The binder, an antibody Fv, covered a strand and a neighbouring helix on a SPOR domain-containing protein from Alphaproteobacteria. Its light chain lay across both, while its heavy chain met the strand and the proline-rich loop near the target's N terminus.

Target sequence: MAAPAPARVTRAPIEPPASGYALVVDGQIKTEFKTKDRALKAARDLKTSFPMLQVKIFNAEEKRNEKIELAEA

Starting design: VH: EVQLVESGGGLVQPGGSLRLSCAASGFTVSSYGMHWVRQAPGKGLEWVGALRSDGNEYYNSNLKSRFTISRDTSKNTVYLQMNSLRAEDTAVYYCARSRTRYVPGLIAYWGQGTLVTVSS VL: DIQMTQSPSSLSASVGDRVTITCRASESISMLLSWYQQKPGKAPKLLIYNADYLESGVPSRFSGSGSGTDFTLTISSLQPEDFATYYCKQTLSNSPTFGQGTKVEIK

Computed backbone of the complex, before any changes:
Amino acid sequence: MAAPAPARVTRAPIEPPASGYALVVDGQIKTEFKTKDRALKAARDLKTSFPMLQVKIFNAEEKRNEKIELAEA
Amino acid sequence: EVQLVESGGGLVQPGGSLRLSCAASGFTVSSYGMHWVRQAPGKGLEWVGALRSDGNEYYNSNLKSRFTISRDTSKNTVYLQMNSLRAEDTAVYYCARSRTRYVPGLIAYWGQGTLVTVSS
Amino acid sequence: DIQMTQSPSSLSASVGDRVTITCRASESISMLLSWYQQKPGKAPKLLIYNADYLESGVPSRFSGSGSGTDFTLTISSLQPEDFATYYCKQTLSNSPTFGQGTKVEIK
């Protein structure tokens, strides 16, 4: 590639945030939280109200899902 | 700087069609959730639909057979195609962008709106 | 569809008053609620998301609370620039819905 660099580059995709917690419902990210406790509360509320939904919390910093534990009745 | 500029509004007769444009700058439209939201004169906000970065389309169930959202990434522009227009479709139409790429359903940036008037 | 019902539909208050607006969802939406401010002739502005988290640049006199079906927006000390219509919006579903709006008028 000997040509001069273009004067402008189209906006490149921004990397995902390094931190935070994504609330995922049936495979769709619905919101993000800054703290795990808030994310887990939201997830538990949804799972309790709608047991059929697939609810996950993705920890963006550690790139893993968090365990969601419901209270046993 | 994020900017959204709607255009293409105007007067149209019932049964007609109109295509609205939303020219975006400061970001790439294909990387975000892009939304249309409308507001009839003197009334509240009504979500029209969205086109997400993964290509999935979502619509207000009362409108989806008549309205289609699309984008042209080479022009960094989002469109709202409106068909079979009715008087109740008279509204200011806003283009909007999600707050982040990560959460496509959370609207945070809005254009100024374009007025569509459906009248005989 | 999840219906969002705001109350009151309008209110009048004096500068310095504490103002409370409520929003009720027809089914649980957990904390997936946002609040928008719209001034006449202008596009809406995001104030709060996740029920209680202030968007950057929003004055601290605004606060939100609630979870499940019942939510509240509070303005702790109403200012002249807070004259606007306020909307709640649920974001649980892939088809978000707005409340009908609450108009706040300054006496």
């Amino acid at each position: 590639m000997a040509a001069p660099a273009p004067a402008r580059v189209t906006r490149a995709p921004i990397e995902p945030p390094a931190s935070g917690y994504a609330l995922v419902v049936d495979g769709q990210i619905k919101t993000e939280f800054k703290t795990k406790d808030r994310a887990l509360k939201a997830a538990r509320d949804l799972k309790t109200s709608f047991p059929m939904l697939q609810v996950k919390i993705f920890n963006a910093e550690e790139k893993r899902n968090e365990k969601i534990e419901l209270a046993e009745a | 700087e994020v900017q959204l500029v709607e255009s293409g509004g105007g007067l149209v007769q019932p049964g007609g069609s109109l295509r609205l444009s939303c020219a975006a700058s400061g970001f790439t439209v294909s990387s975000y959730g892009m939304h249309w939201v409308r507001q009839a004169p003197g009334k509240g906000l009504e979500w029209v639909g969205a086109l997400r970065s993964d290509g999935n389309e979502y619509y207000n169930s009362n409108l989806k057979s008549r309205f289609t959202i699309s984008r042209d990434t080479s022009k960094n522009t989002v469109y709202l195609q409106m068909n079979s227009l009715r008087a109740e479709d008279t509204a200011v139409y806003y283009c909007a962008r999600s707050r982040t790429r990560y959460v496509p359903g959370l609207i945070a940036y809005w254009g100024q709106g374009t007025l569509v008037t459906v009248s005989s | 569809d999840i219906q969002m019902t705001q109350s009151p539909s309008s209110l009048s208050a004096s500068v310095g008053d504490r103002v409370t607006i409520t929003c009720r969802a027809s089914e649980s939406i957990s904390m997936l609620l946002s609040w928008y401010q719209q001034k006449p002739g202008k596009a809406p502005k995001l104030l709060i998301y996740n029920a209680d988290y202030l968007e950057s640049g929003v004055p601290s006199r605004f606060s939100g609370s609630g979870s499940g079906t019942d939510f509240t927006l509070t303005i702790s000390s109403l200012q002249p620039e807070d004259f606007a219509t306020y909307y709640c919006k649920q974001t649980l579903s892939n088809s978000p819905t707005f409340g009908q709006g609450t108009k706040v008028e300054i006496k």

Every structure and binding effect described here was predicted by computation, not measured. Binder residues are labelled heavy or light and numbered sequentially along each chain, without an antibody numbering scheme. Each mutant was compared with the parent sequence, meaning the best design up to that point.

## Mutant 1: heavy F27L

Given heavy F27L, the binder was predicted to bind the target better. Neither Phe nor Leu at this CDR-H1 position kept steady contact with the target, so the contacts did not explain the gain, though the smaller side chain may have changed how the loop settled. The edit joined the parent sequence.

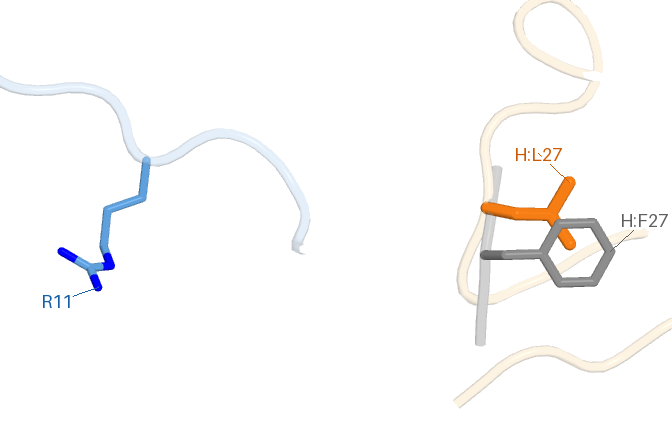
Heavy F27L is shown with target Arg11, with the old side chain gray, the new one orange and the target blue. Each close-up shows one of several predicted models, with close polar atoms joined by dashes; only those that persist from model to model count as bonds in the text.

## Mutant 2: light S28Y

The predicted effect of light S28Y was much weaker binding. In CDR-L1, light Ser28 had only grazed target Ser49 and Phe50, whereas Tyr lay against both, as well as target Asp45 and Leu46. However, light Ser30 lost its hydrogen bond to the backbone of target Ala42, and light Met31 left target Lys41. Making room for the ring apparently cost more than its new contacts repaid.

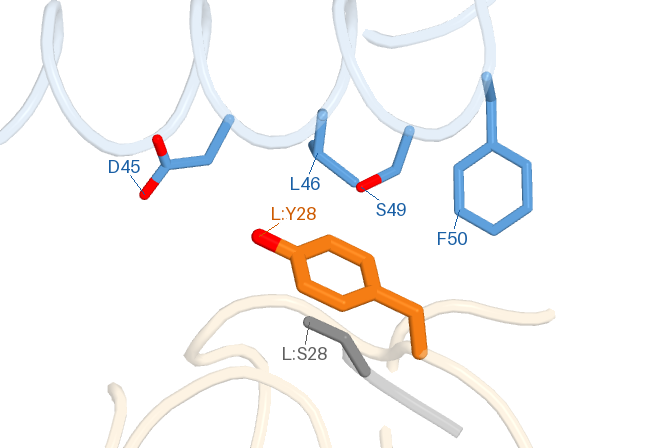
Light S28Y is shown with target Asp45, Leu46, Ser49 and Phe50.

## Mutant 3: light L92P

Bearing light L92P, the binder was expected to bind far less strongly. Light Leu92, in CDR-L3, had rested on target Leu46 and hydrogen-bonded through its backbone to target Lys30. The mutant could not be placed reliably on the target. Proline restricts backbone geometry, so it may have distorted the loop.

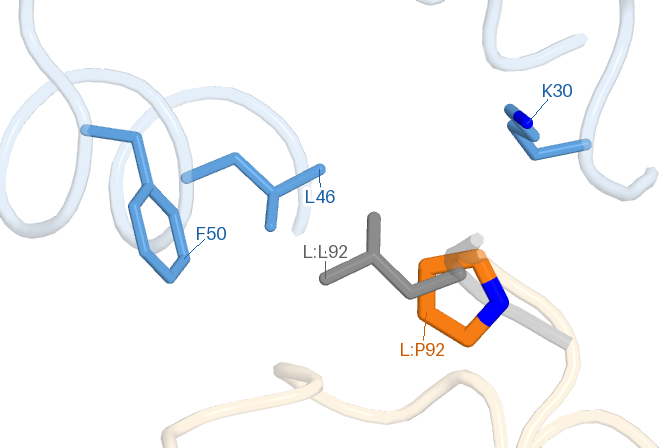
Light L92P is laid onto the parent's pose, with target Lys30, Leu46 and Phe50.

## Mutant 4: light S93D

For light S93D, the predicted change in binding was a decrease. Both Ser and Asp at this CDR-L3 position merely brushed target Lys30. The new negative charge formed no salt bridge with that lysine, and the contacts left the loss unexplained.

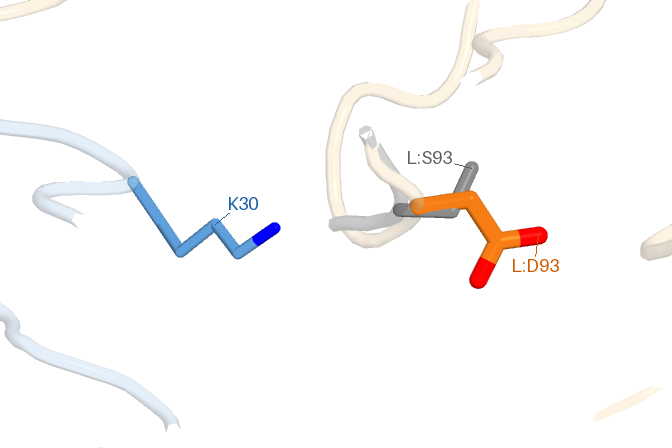
Light S93D is shown with target Lys30, with the old binder laid onto the new pose.

## Mutant 5: light L92I

With light L92I, the binder was predicted to bind much worse. Like Leu, Ile made the backbone hydrogen bond to target Lys30 and sat against target Leu46, so the contacts offered no clear cause. Ile branches closer to the backbone, and both it and Pro may have suited this loop's shape poorly.

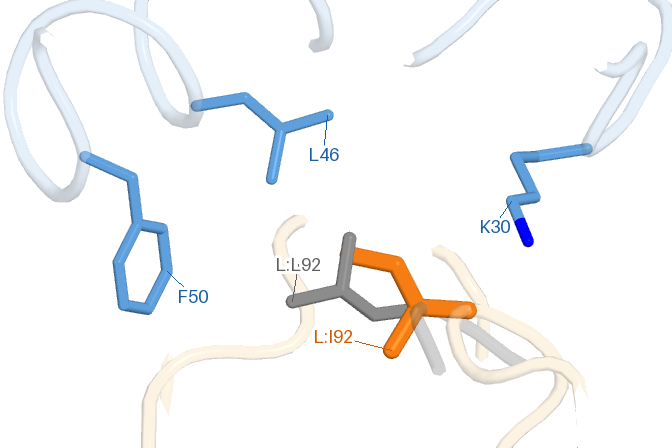
Light L92I is shown with target Lys30, Leu46 and Phe50.

## Mutant 6: light Y53E

The expected effect of light Y53E was stronger binding. In CDR-L2, light Tyr53 had leaned on target Lys34. Glu instead lay against target Arg38 and formed a salt bridge with it, as light Asp52 already did. A second carboxylate plausibly suited this positive patch of the helix. The edit was carried forward alongside heavy F27L.

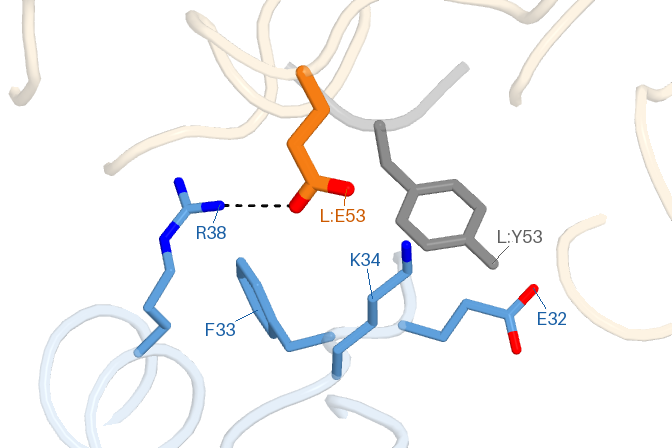
Light Y53E is shown with target Glu32, Phe33, Lys34 and Arg38.

## Mutant 7: light L32Y

Carrying light L32Y, the binder was predicted to bind far more weakly. Light Leu32, in CDR-L1, had nestled against target Leu23, Lys30 and Thr31. No dependable bound arrangement emerged with Tyr, which suggested that a large ring with a polar tip did not fit the space.

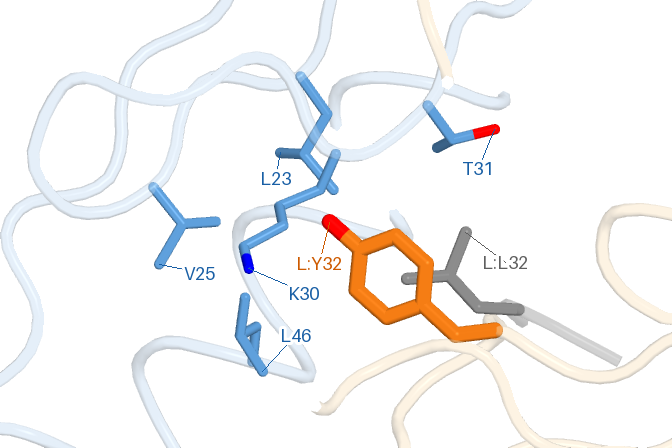
Light L32Y is shown with target Leu23, Val25, Lys30, Thr31 and Leu46.

## Mutant 8: light D52W

For light D52W, the computed change in binding was a decrease. Trp still touched target Arg38 but could not replace the salt bridge made by Asp. Two CDR-L2 neighbours also lost bonds to that arginine: the salt bridge from light Glu53 and the backbone hydrogen bond from light Asn50. The bulky, neutral ring seemed to unsettle the whole polar network.

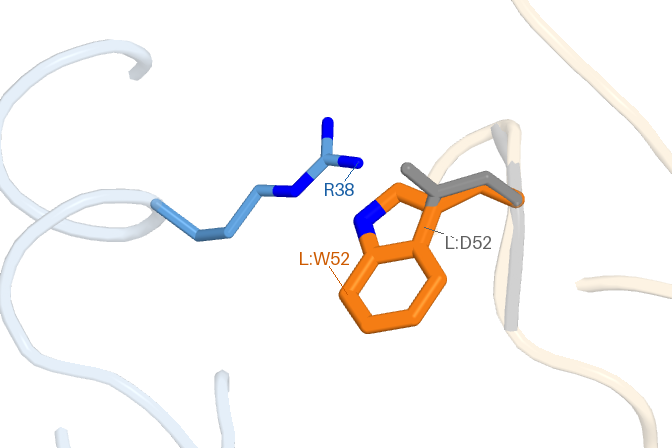
Light D52W is shown with target Arg38, with the old binder laid onto the new pose.

## Mutant 9: light N94K

Given light N94K, the binder was expected to bind worse. Light Asn94, in CDR-L3, had hydrogen-bonded to target Lys30. Its replacement lay against target Gln28 instead, the binder shifted, and heavy Tyr102 lost contact with target Glu15. Putting a positive charge where a lysine had found a hydrogen-bond acceptor probably introduced repulsion.

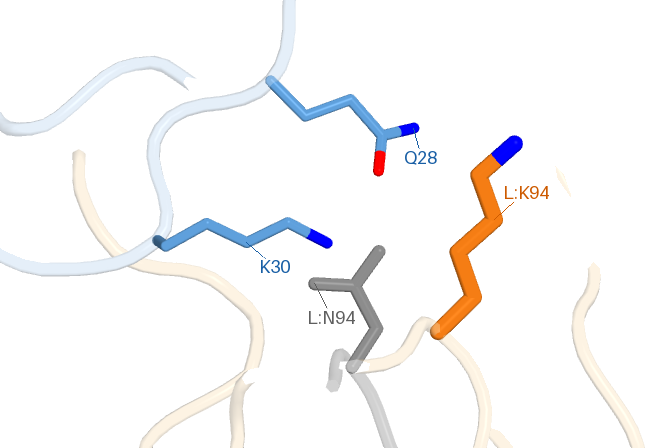
Light N94K is shown with target Gln28 and Lys30.

## Mutant 10: heavy R52W

Heavy R52W was predicted to leave binding neither stronger nor weaker. In CDR-H2, heavy Arg52 had hydrogen-bonded to target Gln28 while sitting near the like charge of target Lys30. Trp replaced the bond with packing and removed the charge, and new hydrogen bonds linked light Ser28 to target Ser49 and light Asn94 to target Gln28. Gains and losses may have cancelled, and the parent sequence stayed unchanged.

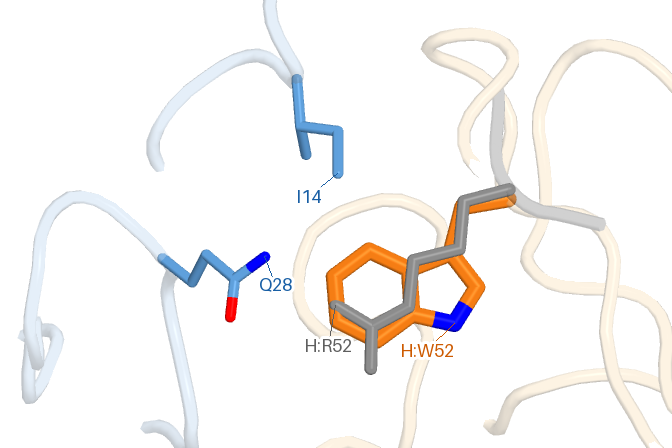
Heavy R52W is shown with target Ile14 and Gln28.

## Mutant 11: heavy Y102F and light S30V

Bearing heavy Y102F and light S30V, the binder was modelled as binding far less strongly. Heavy Tyr102, in CDR-H3, had lain along target Glu15, Pro16 and Pro17, but Phe only skimmed target Ala18 and Ile29. Light Val30 touched target Asp45 and Leu46 but lacked serine's hydrogen bond to target Ala42. The binder shifted, and other CDR-L1 contacts fell away. Each edit removed a hydroxyl, and their effects could not be separated.

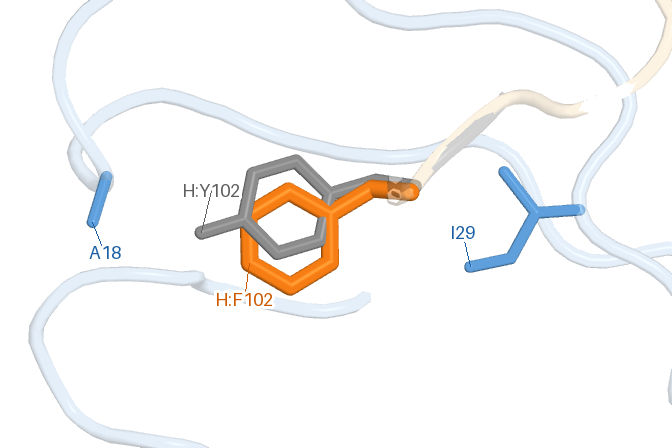
Heavy Y102F is shown with target Ala18 and Ile29, with the old binder laid onto the new pose.

## Mutant 12: light S30I

For light S30I, the predicted change in binding was a large decrease. Ile kept the contact with target Leu46 but had no hydroxyl for the backbone of target Ala42. Light Glu27 and Met31 also left target Phe50 and Lys41, respectively, and heavy Arg52 lost its bond to target Gln28. CDR-L1 appeared to need a small hydrogen-bond donor here to sit close to the helix.

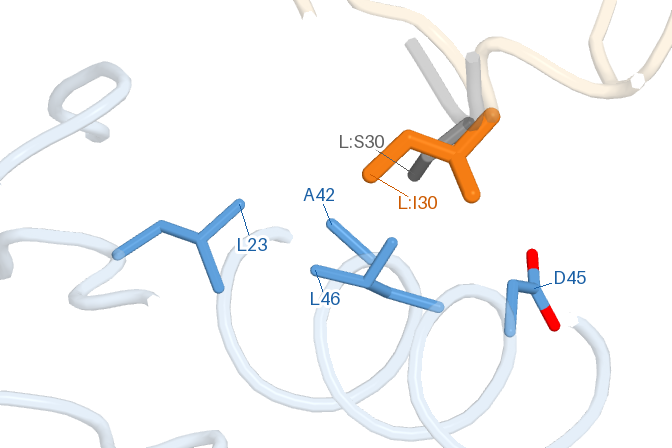
Light S30I is shown with target Leu23, Ala42, Asp45 and Leu46.

## Mutant 13: light N50Q

With light N50Q, the binder was expected to bind much worse. In CDR-L2, Gln preserved asparagine's hydrogen bonds to target Thr31 and the backbone of target Glu32, but the backbone bond to target Arg38 and the packing against Thr31 disappeared. Light Ser30 again lost its bond to target Ala42, and light Met31 its contact with target Lys41. One extra methylene may have nudged the light chain off the helix.

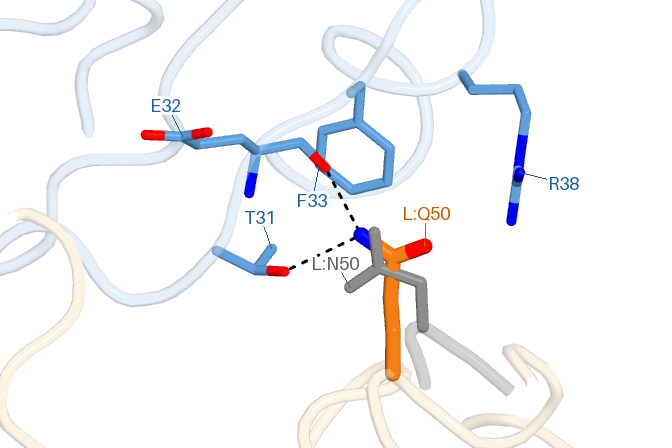
Light N50Q is shown with target Thr31, Glu32, Phe33 and Arg38.

## Mutant 14: heavy R52W and heavy Y102T

The computed effect of heavy R52W with heavy Y102T was stronger binding. Heavy Thr102 kept tyrosine's contacts with target Pro16 and Pro17, reached target Ile29 and Glu32, and hydrogen-bonded to the backbone of target Glu15. Heavy Trp52 gave up arginine's hydrogen bond and lay against target Ile14 and Gln28. New hydrogen bonds joined heavy Asp54 to target Arg11, heavy Arg71 to target Thr10, and light Asn94 to target Gln28.

Since R52W alone had made little difference, Y102T seemed necessary for the gain, perhaps by letting the target's loop draw closer. Whether it would have helped without Trp was untested. Both edits entered the parent sequence.

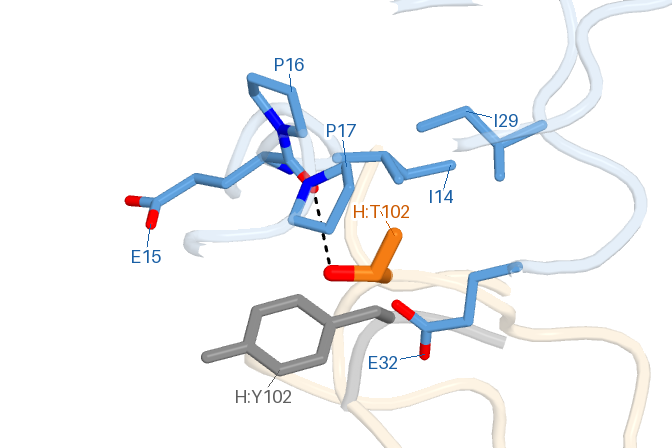
Heavy Y102T is shown with target Ile14, Glu15, Pro16, Pro17, Ile29 and Glu32.

## Mutant 15: heavy D54N

Bearing heavy D54N, the binder was predicted to bind with about the same strength. In CDR-H2, heavy Asp54 had touched target Ile14 and hydrogen-bonded through its backbone to target Arg11 and Ala12. Asn retained only the Ile14 contact, suggesting that those bonds contributed little. The edit was not kept.

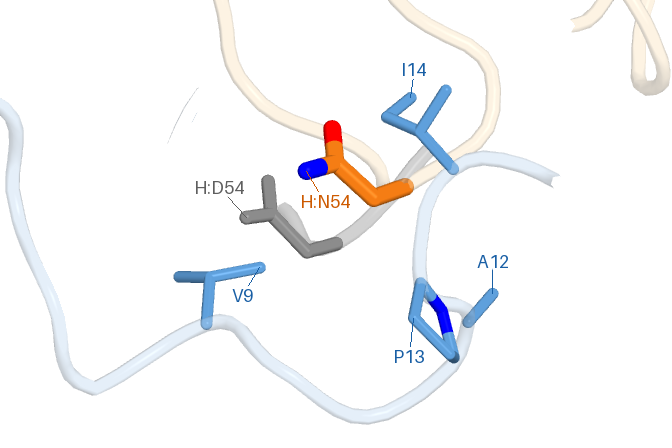
Heavy D54N is shown with target Val9, Ala12, Pro13 and Ile14.

## The final design and what the predictions favored

The best design was mutant 14, which carried heavy F27L, R52W and Y102T together with light Y53E. It was predicted to bind far better than the starting design, and its interface was modelled with confidence.

Final design: VH: EVQLVESGGGLVQPGGSLRLSCAASGLTVSSYGMHWVRQAPGKGLEWVGALWSDGNEYYNSNLKSRFTISRDTSKNTVYLQMNSLRAEDTAVYYCARSRTRTVPGLIAYWGQGTLVTVSS VL: DIQMTQSPSSLSASVGDRVTITCRASESISMLLSWYQQKPGKAPKLLIYNADELESGVPSRFSGSGSGTDFTLTISSLQPEDFATYYCKQTLSNSPTFGQGTKVEIK

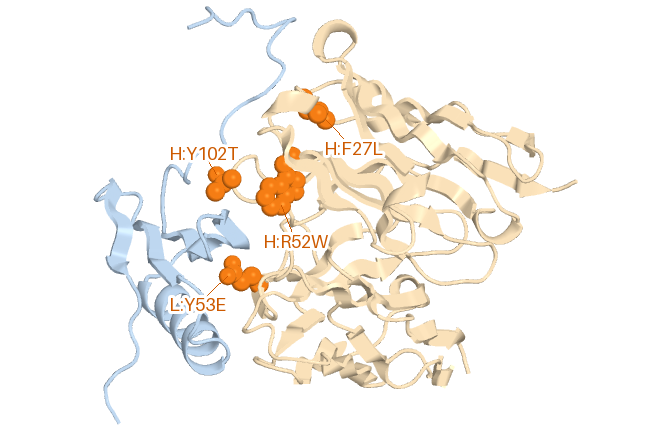
The final complex is shown with the target pale blue, the binder pale orange and the side chains changed from the start as orange spheres.

Against the target's strand and helix, the predictions favored a closely fitted light chain. That meant a small hydroxyl at light Ser30 for the backbone of target Ala42, and a short amide at light Asn50 for target Thr31 and Glu32. It also meant leucines at light positions 32 and 92, against target Leu23 and Leu46 respectively. Among the target's positive charges, Arg38 was best met by acidic side chains at light positions 52 and 53, and Lys30 by the neutral acceptor light Asn94.

Along the target's N-terminal loop, the predictions favored a small, polar Thr at heavy position 102 paired with an aromatic Trp at heavy position 52. Heavy position 54 accepted Asp or Asn, and Leu was preferred at heavy position 27 despite making no steady contact.

The changes to avoid, by these predictions, were large rings at light positions 28, 32 and 52, branched hydrophobic residues at light 30, Pro at light 92, Asp at light 93 and Lys at light 94. Even the conservative light L92I and N50Q were strongly disfavored, so this surface appeared to demand the exact shape of a side chain as well as its chemistry.